# An antibody Fv against the putative pre-16S rRNA nuclease

The target was the putative pre-16S rRNA nuclease from Pseudomonadota: MTQTLLAFDYGTRKIGVAAGQDDTGSAQGVATIPTPSAVAQWDKIDALIDEWQPDTLVIGLALNGAREETTLSRLARQFGKQLHTRFGRDVRYIDETLTSDAADTLIRESQPAGKRITRRRQKARDQIAAELILQTYLHEQSDT

The starting Fv, numbered sequentially along each chain, was: VH: QITLKESGPTLVKPTQTLTLTCTFSGFSLSTSDLEVSWIRQPPGKALEWLASIDSDDEEDYNPSLKSRLTVTKDTSKNQVVLTMTNMDPVDTATYYCARGTLYAYDYWGQGTLVTVSS VL: DIQMTQSPSSLSTSVGDRVTITCRASQDVINALAWYQQKPGKAPKLLIYDASNLHSGVASRFSGSGSGTDFTFTISSLQPEDVATYFCQQDLVIPETFGQGTKLEIK

Computed backbone of the complex, before any changes:
Amino acid sequence: MTQTLLAFDYGTRKIGVAAGQDDTGSAQGVATIPTPSAVAQWDKIDALIDEWQPDTLVIGLALNGAREETTLSRLARQFGKQLHTRFGRDVRYIDETLTSDAADTLIRESQPAGKRITRRRQKARDQIAAELILQTYLHEQSDT
Amino acid sequence: QITLKESGPTLVKPTQTLTLTCTFSGFSLSTSDLEVSWIRQPPGKALEWLASIDSDDEEDYNPSLKSRLTVTKDTSKNQVVLTMTNMDPVDTATYYCARGTLYAYDYWGQGTLVTVSS
Amino acid sequence: DIQMTQSPSSLSTSVGDRVTITCRASQDVINALAWYQQKPGKAPKLLIYDASNLHSGVASRFSGSGSGTDFTFTISSLQPEDVATYFCQQDLVIPETFGQGTKLEIK
């Protein structure tokens, strides 16, 4: 049966969210959730869970070049534990270094030298990053 | 139906402070994907972006005008307010408020002409 | 600031003709470019976003193309109601900036 997934690009200022289906292998950005003072806005996450009814929640881990945990990846794991505790849904993690060339290229192409990106484009980029996380997860699942 | 409307004075003297209100309906600034921006158009010239405020209360300002601009919102009234200090005749323009999605300004107010003259 | 330069500044042509307007950004804006139509005394109307995507409810005779610094806006067959000023806008980098506009008239 088709499973619905939400993927999260966790950040200390914002969380990008994408939704997808395992049978199509596609991912679509659906929200950017602010995290003021590194605190997730759980009412907005509740609404996304209610709307999408996901079977699986996927969280990107920003590991370093040696694929070791970083401060950010540890915070992302803590966020994943909070999601599991709150919703009881299956929580999976994906190493973002598996997506890094594509994501790095997208980020570099959308960030001109020395200029501030508009807030609208920053939100769009956050959602694209979540899309790439979900796409990578789905590709890794099909290889198994 | 989505609408925006600018209101405020149409004549301002040099050095005075301009305050404009954008009243909108058909949407709310409670979603994280929307913003309201102020954009002006001097007669016969290009549009100039002034300031934006989004559903997360984040504000952005045109750097060349930042010291003169303040944008605020009142979500209970569906209003966004622009304040521009030290007005000068070169600031004579039609002032618009517009709704921004992630990709463009899809709804604009009708605009209000503000003339700065002694 | 990123300068948006349109060409031509004005254009007069006949109903049914193909119209082409160009917009050049002084720096790479990827595809973060929109096209607007503005009739005299009216607010701008969104036509094209992200360089090539037609906004909902906009006639299919309008199209856009390009990426990076060079962008093109096309009306495939000019209609009388298309008399307006057309302008591009980049929204990648603060401050967002607009082209000077191209005034389109019918002969």
């Amino acid at each position: 049966m088709t499973q619905t997934l939400l993927a999260f690009d966790y950040g200390t200022r914002k969380i990008g969210v994408a939704a997808g289906q395992d049978d199509t292998g596609s991912a679509q950005g659906v929200a950017t959730i602010p995290t003021p003072s590194a605190v997730a806005q759980w009412d907005k996450i509740d609404a996304l869970i209610d709307e999408w009814q996901p079977d699986t929640l996927v969280i990107g881990l920003a590991l370093n070049g040696a694929r070791e945990e970083t401060t950010l990846s540890r915070l992302a794991r803590q966020f994943g534990k909070q999601l599991h505790t709150r919703f009881g849904r299956d929580v999976r993690y994906i190493d973002e270094t598996l997506t890094s060339d594509a994501a790095d290229t997208l980020i570099r192409e959308s960030q001109p030298a020395g200029k501030r990106i508009t807030r609208r484009r920053q939100k769009a980029r956050d959602q694209i990053a979540a899309e790439l996380i979900l796409q990578t997860y789905l590709h890794e699942q099909s290889d198994t | 139906q989505i609408t925006l409307k600018e209101s405020g004075p149409t004549l301002v003297k040099p050095t005075q402070t301009l305050t404009l209100t954008c009243t909108f309906s058909g949407f709310s600034l409670s979603t994280s994907d929307l913003e309201v921006s102020w954009i002006r158009q001097p007669p016969g010239k290009a549009l100039e972006w002034l300031a934006s405020i989004d559903s997360d209360d984040e504000e952005d300002y045109n750097p060349s005008l930042k010291s003169r601009l303040t944008v605020t919102k009142d979500t209970s009234k569906n209003q966004v307010v622009l304040t521009m200090t030290n007005m000068d005749p070169v600031d004579t323009a039609t002032y618009y408020c517009a709704r921004g999605t992630l990709y463009a300004y899809d709804y604009w107010g009708q605009g209000t002409l503000v003339t700065v003259s002694s | 600031d990123i300068q948006m330069t349109q060409s031509p500044s004005s254009l007069s042509t006949s109903v049914g003709d193909r119209v082409t307007i160009t917009c050049r950004a002084s720096q790479d804006v990827i595809n973060a470019l929109a096209w607007y139509q503005q009739k005299p005394g009216k607010a701008p109307k969104l036509l094209i976003y992200d360089a090539s995507n037609l906004h909902s409810g906009v006639a299919s005779r309008f199209s856009g193309s390009g990426s990076g610094t060079d962008f093109t806006f096309t009306i495939s067959s000019l209609q009388p109601e298309d008399v307006a000023t057309y302008f591009c806008q980049q929204d990648l980098v603060i401050p967002e900036t607009f082209g000077q506009g191209t005034k389109l008239e019918i002969k």

All structures and binding outcomes here were computed, and none was measured in an assay.

## CDR-L3 and the acidic heavy-chain loops

Light V93Y/I94V left predicted binding about level with the starting design, which remained the baseline. Light Tyr93 kept the valine's contact with target Lys115 and reached Ile117. Light Val94, like isoleucine, lay against target Arg116 and Thr118 and bonded to Arg116 backbone to backbone, an interaction needing no particular side chain. Elsewhere, heavy Asp60 lost its salt bridge to target Arg119.

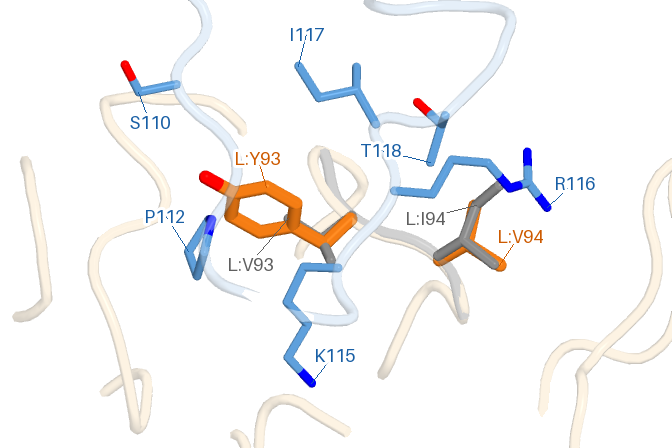
Light V93Y/I94V near target Lys115, Arg116, Ile117 and Thr118, with old side chains gray, new ones orange and target residues blue. In every panel, a dashed line is a polar contact in that particular model; the text goes by what most predictions agree on, which may be fewer bonds.

The next mutant, heavy D33E/E58Q, was predicted to do little to binding. The longer heavy Glu33 kept the hydrogen bond to target Gln127 and added one to the Thr32 backbone. Heavy Gln58 still rested on target Arg119 but, being neutral, gave up the salt bridge. Gain and loss may have cancelled, and neither edit was kept.

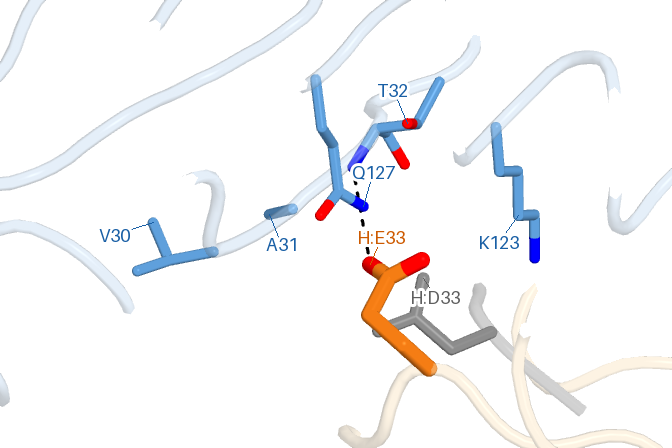
Heavy D33E beside target Thr32, Lys123 and Gln127.

## CDR-L1 and target Arg121

Light D28W/A32Q was a likely setback for modelled binding. Light Asp28 had made no steady target contact, while light Ala32 had sat against target Arg121. The mutant could not be placed reliably, so crowding by the larger side chains was only a conjecture.

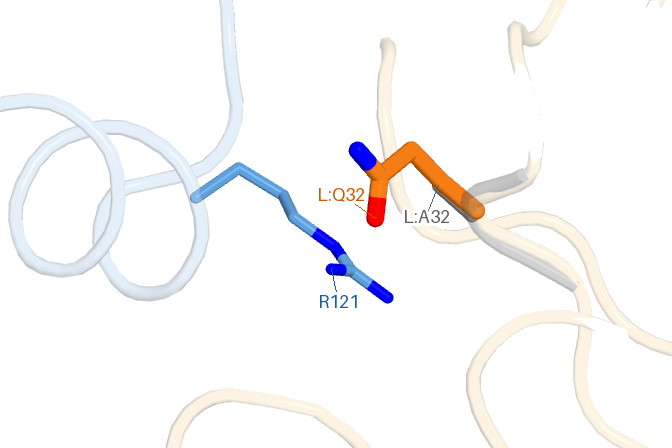
Light A32Q near target Arg121, overlaid on the baseline pose.

## CDR-H1 and CDR-H3

For heavy S32G/L102I, predicted binding strength shrank. Heavy Ser32 had hydrogen-bonded to the target's Thr32 backbone and, through its own backbone, to Lys123; glycine only grazed that lysine. Heavy Ile102 kept the leucine's packing on target Lys123 and Ala124 and added Gln127, while heavy Tyr103 gained a hydrogen bond to target Glu131. The lost serine bonds, or a looser loop, may have outweighed these gains.

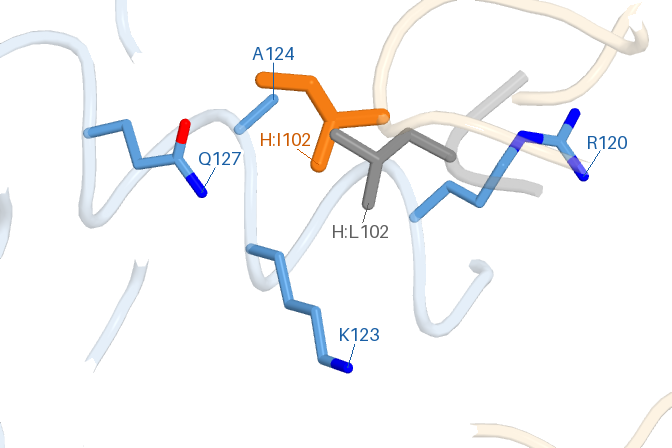
Heavy L102I among target Arg120, Lys123, Ala124 and Gln127.

Heavy S32K/E35R sent computed binding far below the baseline. The edits replaced the hydrogen-bonding serine and a glutamate that had formed a salt bridge with target Arg120. No dependable pose emerged, but new positive charges near target Arg120 and Lys123 plausibly caused repulsion.

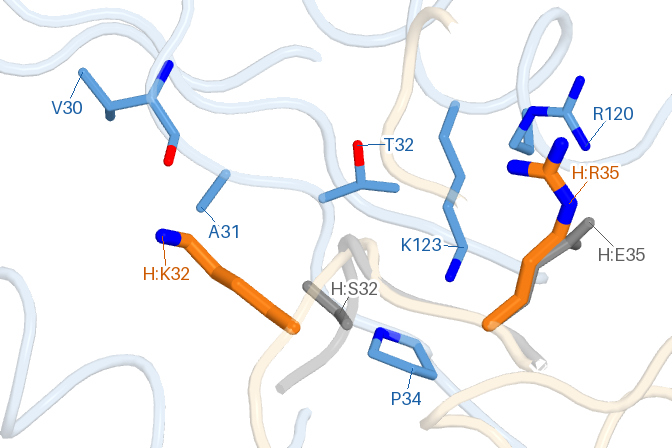
Heavy S32K/E35R on the baseline pose, with target Thr32, Arg120 and Lys123.

Heavy S32D/Y105F was predicted to reduce binding. Heavy Tyr105 had both packed against and hydrogen-bonded to target Arg120, and phenylalanine lacked its hydroxyl. Aspartate put a charge where heavy Ser32 had met the target backbone. With the mutant's placement uncertain, contacts could not settle the cause.

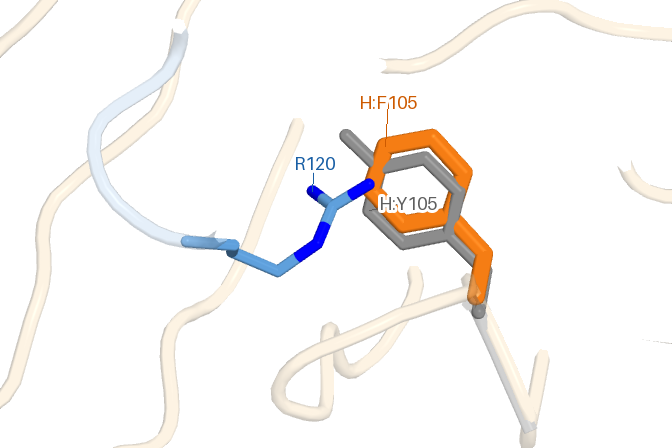
Heavy Y105F beside target Arg120, superimposed on the baseline pose.

## The target strand from Val30 to Pro34

Heavy D33N/D56N was a likely improvement in predicted binding and became the baseline. Heavy Asn33 kept the bond to target Gln127, packed on Val30 and hydrogen-bonded to the backbones of Gly29 and Val30. Heavy Asn56 stayed against target Pro34, exchanging salt bridges with Lys44 and Lys123 for hydrogen bonds to Lys44 and the Thr32 backbone. Unlike a carboxylate, an amide can donate hydrogen bonds to backbone carbonyls, which may explain the fit to this strand.

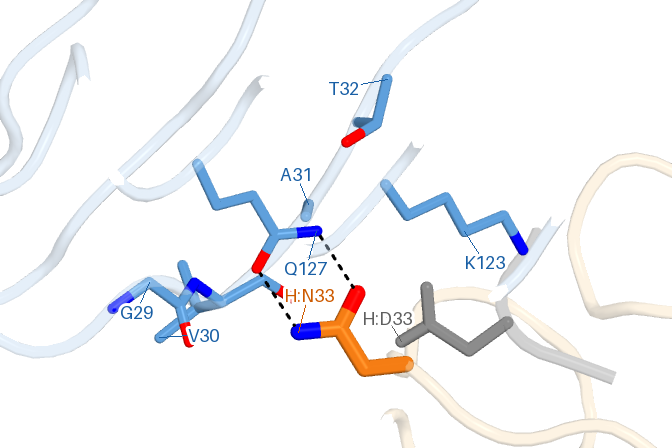
Heavy D33N with target Gly29, Val30, Thr32 and Gln127.

For heavy N56D/Y105F, expected binding weakened. Heavy Asp56 recovered its salt bridges but lost target Thr32 and Pro34. Heavy Phe105 still packed on target Arg120, without the hydrogen bond. Either edit could have been responsible.

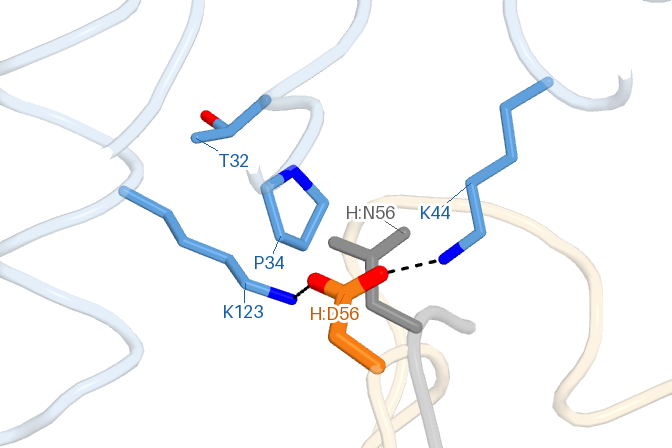
Heavy N56D with target Thr32, Pro34, Lys44 and Lys123.

Heavy S32F/light I94V raised predicted binding above the baseline, and both edits were carried forward. Heavy Ser32 had by now only brushed target Val30, whereas phenylalanine settled against Ala31, Lys44 and Leu48, a surface offering aliphatic carbon to the ring. Light Val94 reproduced the isoleucine's contacts, and heavy Glu59 gained a backbone hydrogen bond to target Arg119. The new packing was a plausible explanation, although neither edit was tested alone.

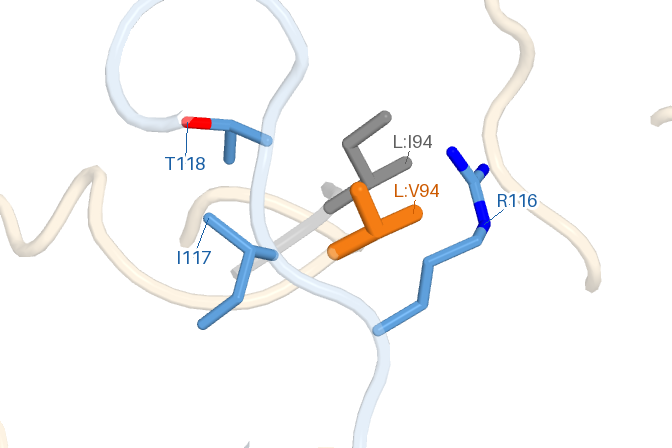
Light I94V against target Arg116, Ile117 and Thr118.

The prediction for heavy N56D/light V94I was reduced binding. Light Ile94 added contact with target Ile117. Heavy Asp56 again traded the bond to the target's Thr32 backbone for lysine salt bridges, and heavy Glu59 lost its bond to target Arg119. This suggested that the backbone bonds mattered more here than extra charge pairing.

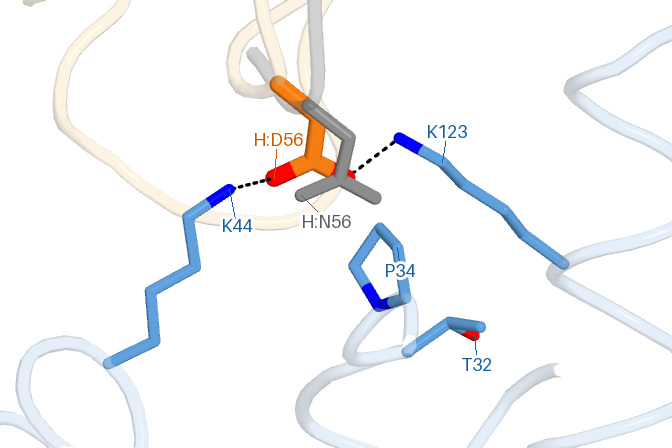
Heavy N56D amid target Thr32, Pro34, Lys44 and Lys123.

## CDR-H2 and the basic surface around target Lys123

Heavy E35S/S55D was a likely gain in modelled binding and became the baseline. Heavy Ser35 scarcely reached target Arg120, giving up the glutamate's salt bridge, though heavy Leu102 now packed on that arginine. Where heavy Ser55 had only skimmed target Lys44, aspartate made a backbone hydrogen bond to it and a salt bridge to Lys123. Heavy Phe32 also reached target Ala47, and heavy Asn56 regained its bond to target Lys44. The glutamate may have been dispensable because light Asp91 and Glu96 still paired with target Arg120.

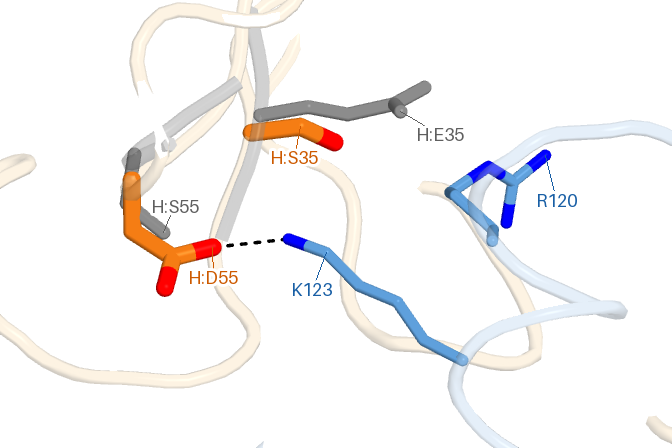
Heavy E35S/S55D with target Arg120 and Lys123.

For heavy F32S/D55N, computed binding strength fell sharply. Heavy Ser32 made no lasting contact, vacating the patch the ring had covered. Heavy Asn55 held target Lys123 by a hydrogen bond in place of the salt bridge and lost the bond to Lys44. The costs of lost packing and lost charge could not be separated.

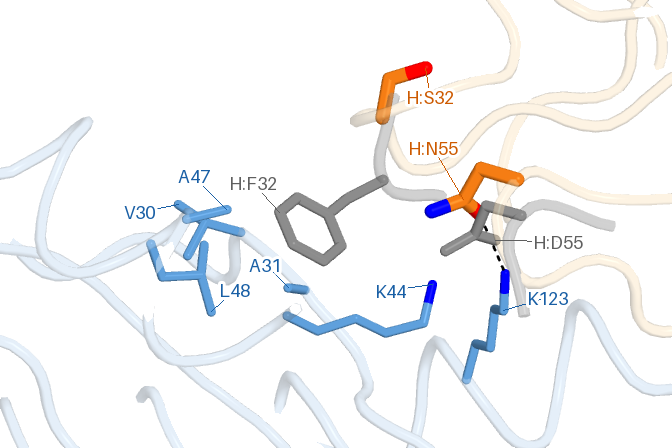
Heavy F32S/D55N with target Ala31, Lys44, Ala47, Leu48 and Lys123.

Heavy N56Q/light Q89I brought predicted binding down from the baseline. Heavy Gln56 kept target Pro34 and Lys44 but missed the Thr32 backbone, perhaps because the extra methylene displaced its amide. Light Ile89 lost the glutamine's marginal contact with target Arg120, and heavy Phe32 slipped off target Ala47.

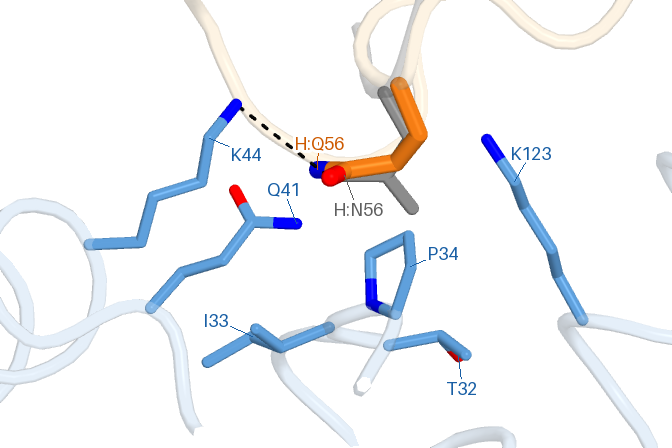
Heavy N56Q near target Thr32, Pro34 and Lys44.

Heavy N56D/light V93Y was predicted to weaken binding. Heavy Asp56 formed salt bridges with target Lys44, Arg119 and Lys123 but again lacked the Thr32 bond. Light Tyr93 kept target Lys115 and exchanged Pro112 for Ile117. Heavy Phe32 lost target Ala47, and heavy Glu59 its bond to target Arg119. Every return to heavy Asp56 had thus fared worse, implicating that residue, though always alongside another edit.

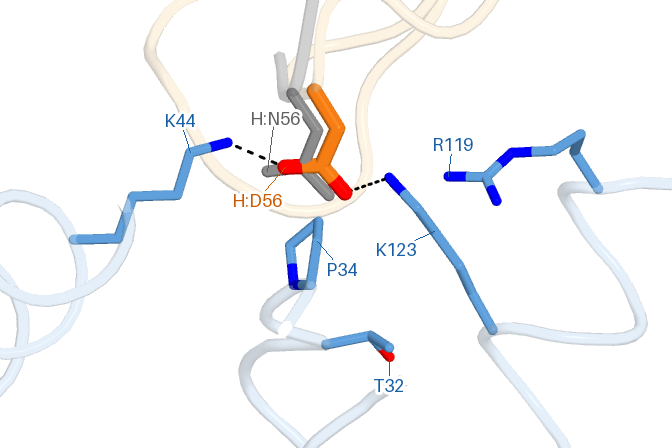
Heavy N56D with target Thr32, Pro34, Lys44, Arg119 and Lys123.

Heavy D54Y/E58D was likely a large setback for computed binding. Heavy Tyr54 replaced a salt bridge to target Lys123 with packing on Arg119, Arg120 and Lys123 and a bond to the Arg120 backbone. Heavy Asp58 stayed on target Arg119 and paired with Lys123, but heavy Asp55 lost its links to target Lys44 and Lys123. The bulky ring, the shorter acid or both may have disrupted this polar network.

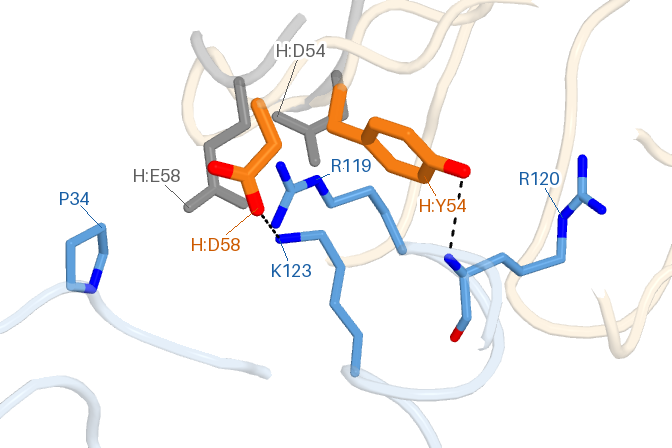
Heavy D54Y/E58D with target Pro34, Arg119, Arg120 and Lys123.

## The whole interface

The best design combined heavy S32F/D33N/E35S/S55D/D56N with light I94V. It was predicted to bind far better than the start, through a confidently modelled interface.

Its sequence was: VH: QITLKESGPTLVKPTQTLTLTCTFSGFSLSTFNLSVSWIRQPPGKALEWLASIDDNDEEDYNPSLKSRLTVTKDTSKNQVVLTMTNMDPVDTATYYCARGTLYAYDYWGQGTLVTVSS VL: DIQMTQSPSSLSTSVGDRVTITCRASQDVINALAWYQQKPGKAPKLLIYDASNLHSGVASRFSGSGSGTDFTFTISSLQPEDVATYFCQQDLVVPETFGQGTKLEIK

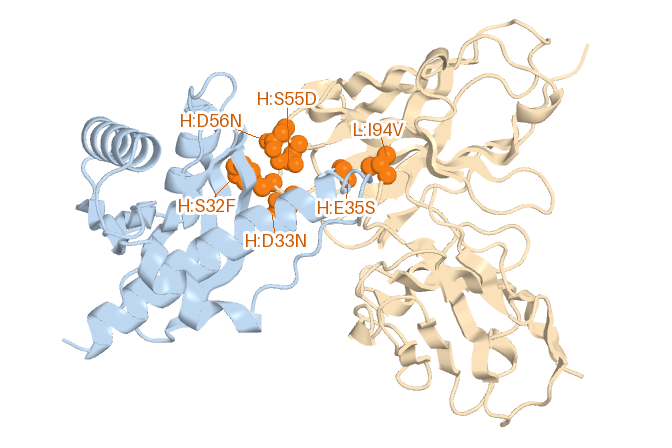
The final complex, with the target pale blue, the binder pale orange and side chains differing from the start as orange spheres.

Along the target strand and neighbouring helix, the predictions favored an aromatic ring at heavy 32, covering target Ala31, Lys44, Ala47 and Leu48, and short neutral amides at heavy 33 and 56 to bond with the backbone. On the basic surface they favored well-placed acids: heavy Asp54 and Asp55 for target Lys123, heavy Asp60 for target Arg116, and light Asp50, Asp91 and Glu96 for target Arg120 and Arg121. Heavy Leu102 and Tyr105 packed around target Arg120, while light 92 and 94 paired with the target loop's backbone, with either valine or isoleucine fitting at light 94.

The predictions disfavored positive charge at heavy 32 and 35, aspartate or glutamine at heavy 56, bulk at heavy 54 or light 28 and 32, and loss of the heavy Tyr105 hydroxyl. Because every mutant carried paired edits and several contact residues were never varied, these preferences remained inferences.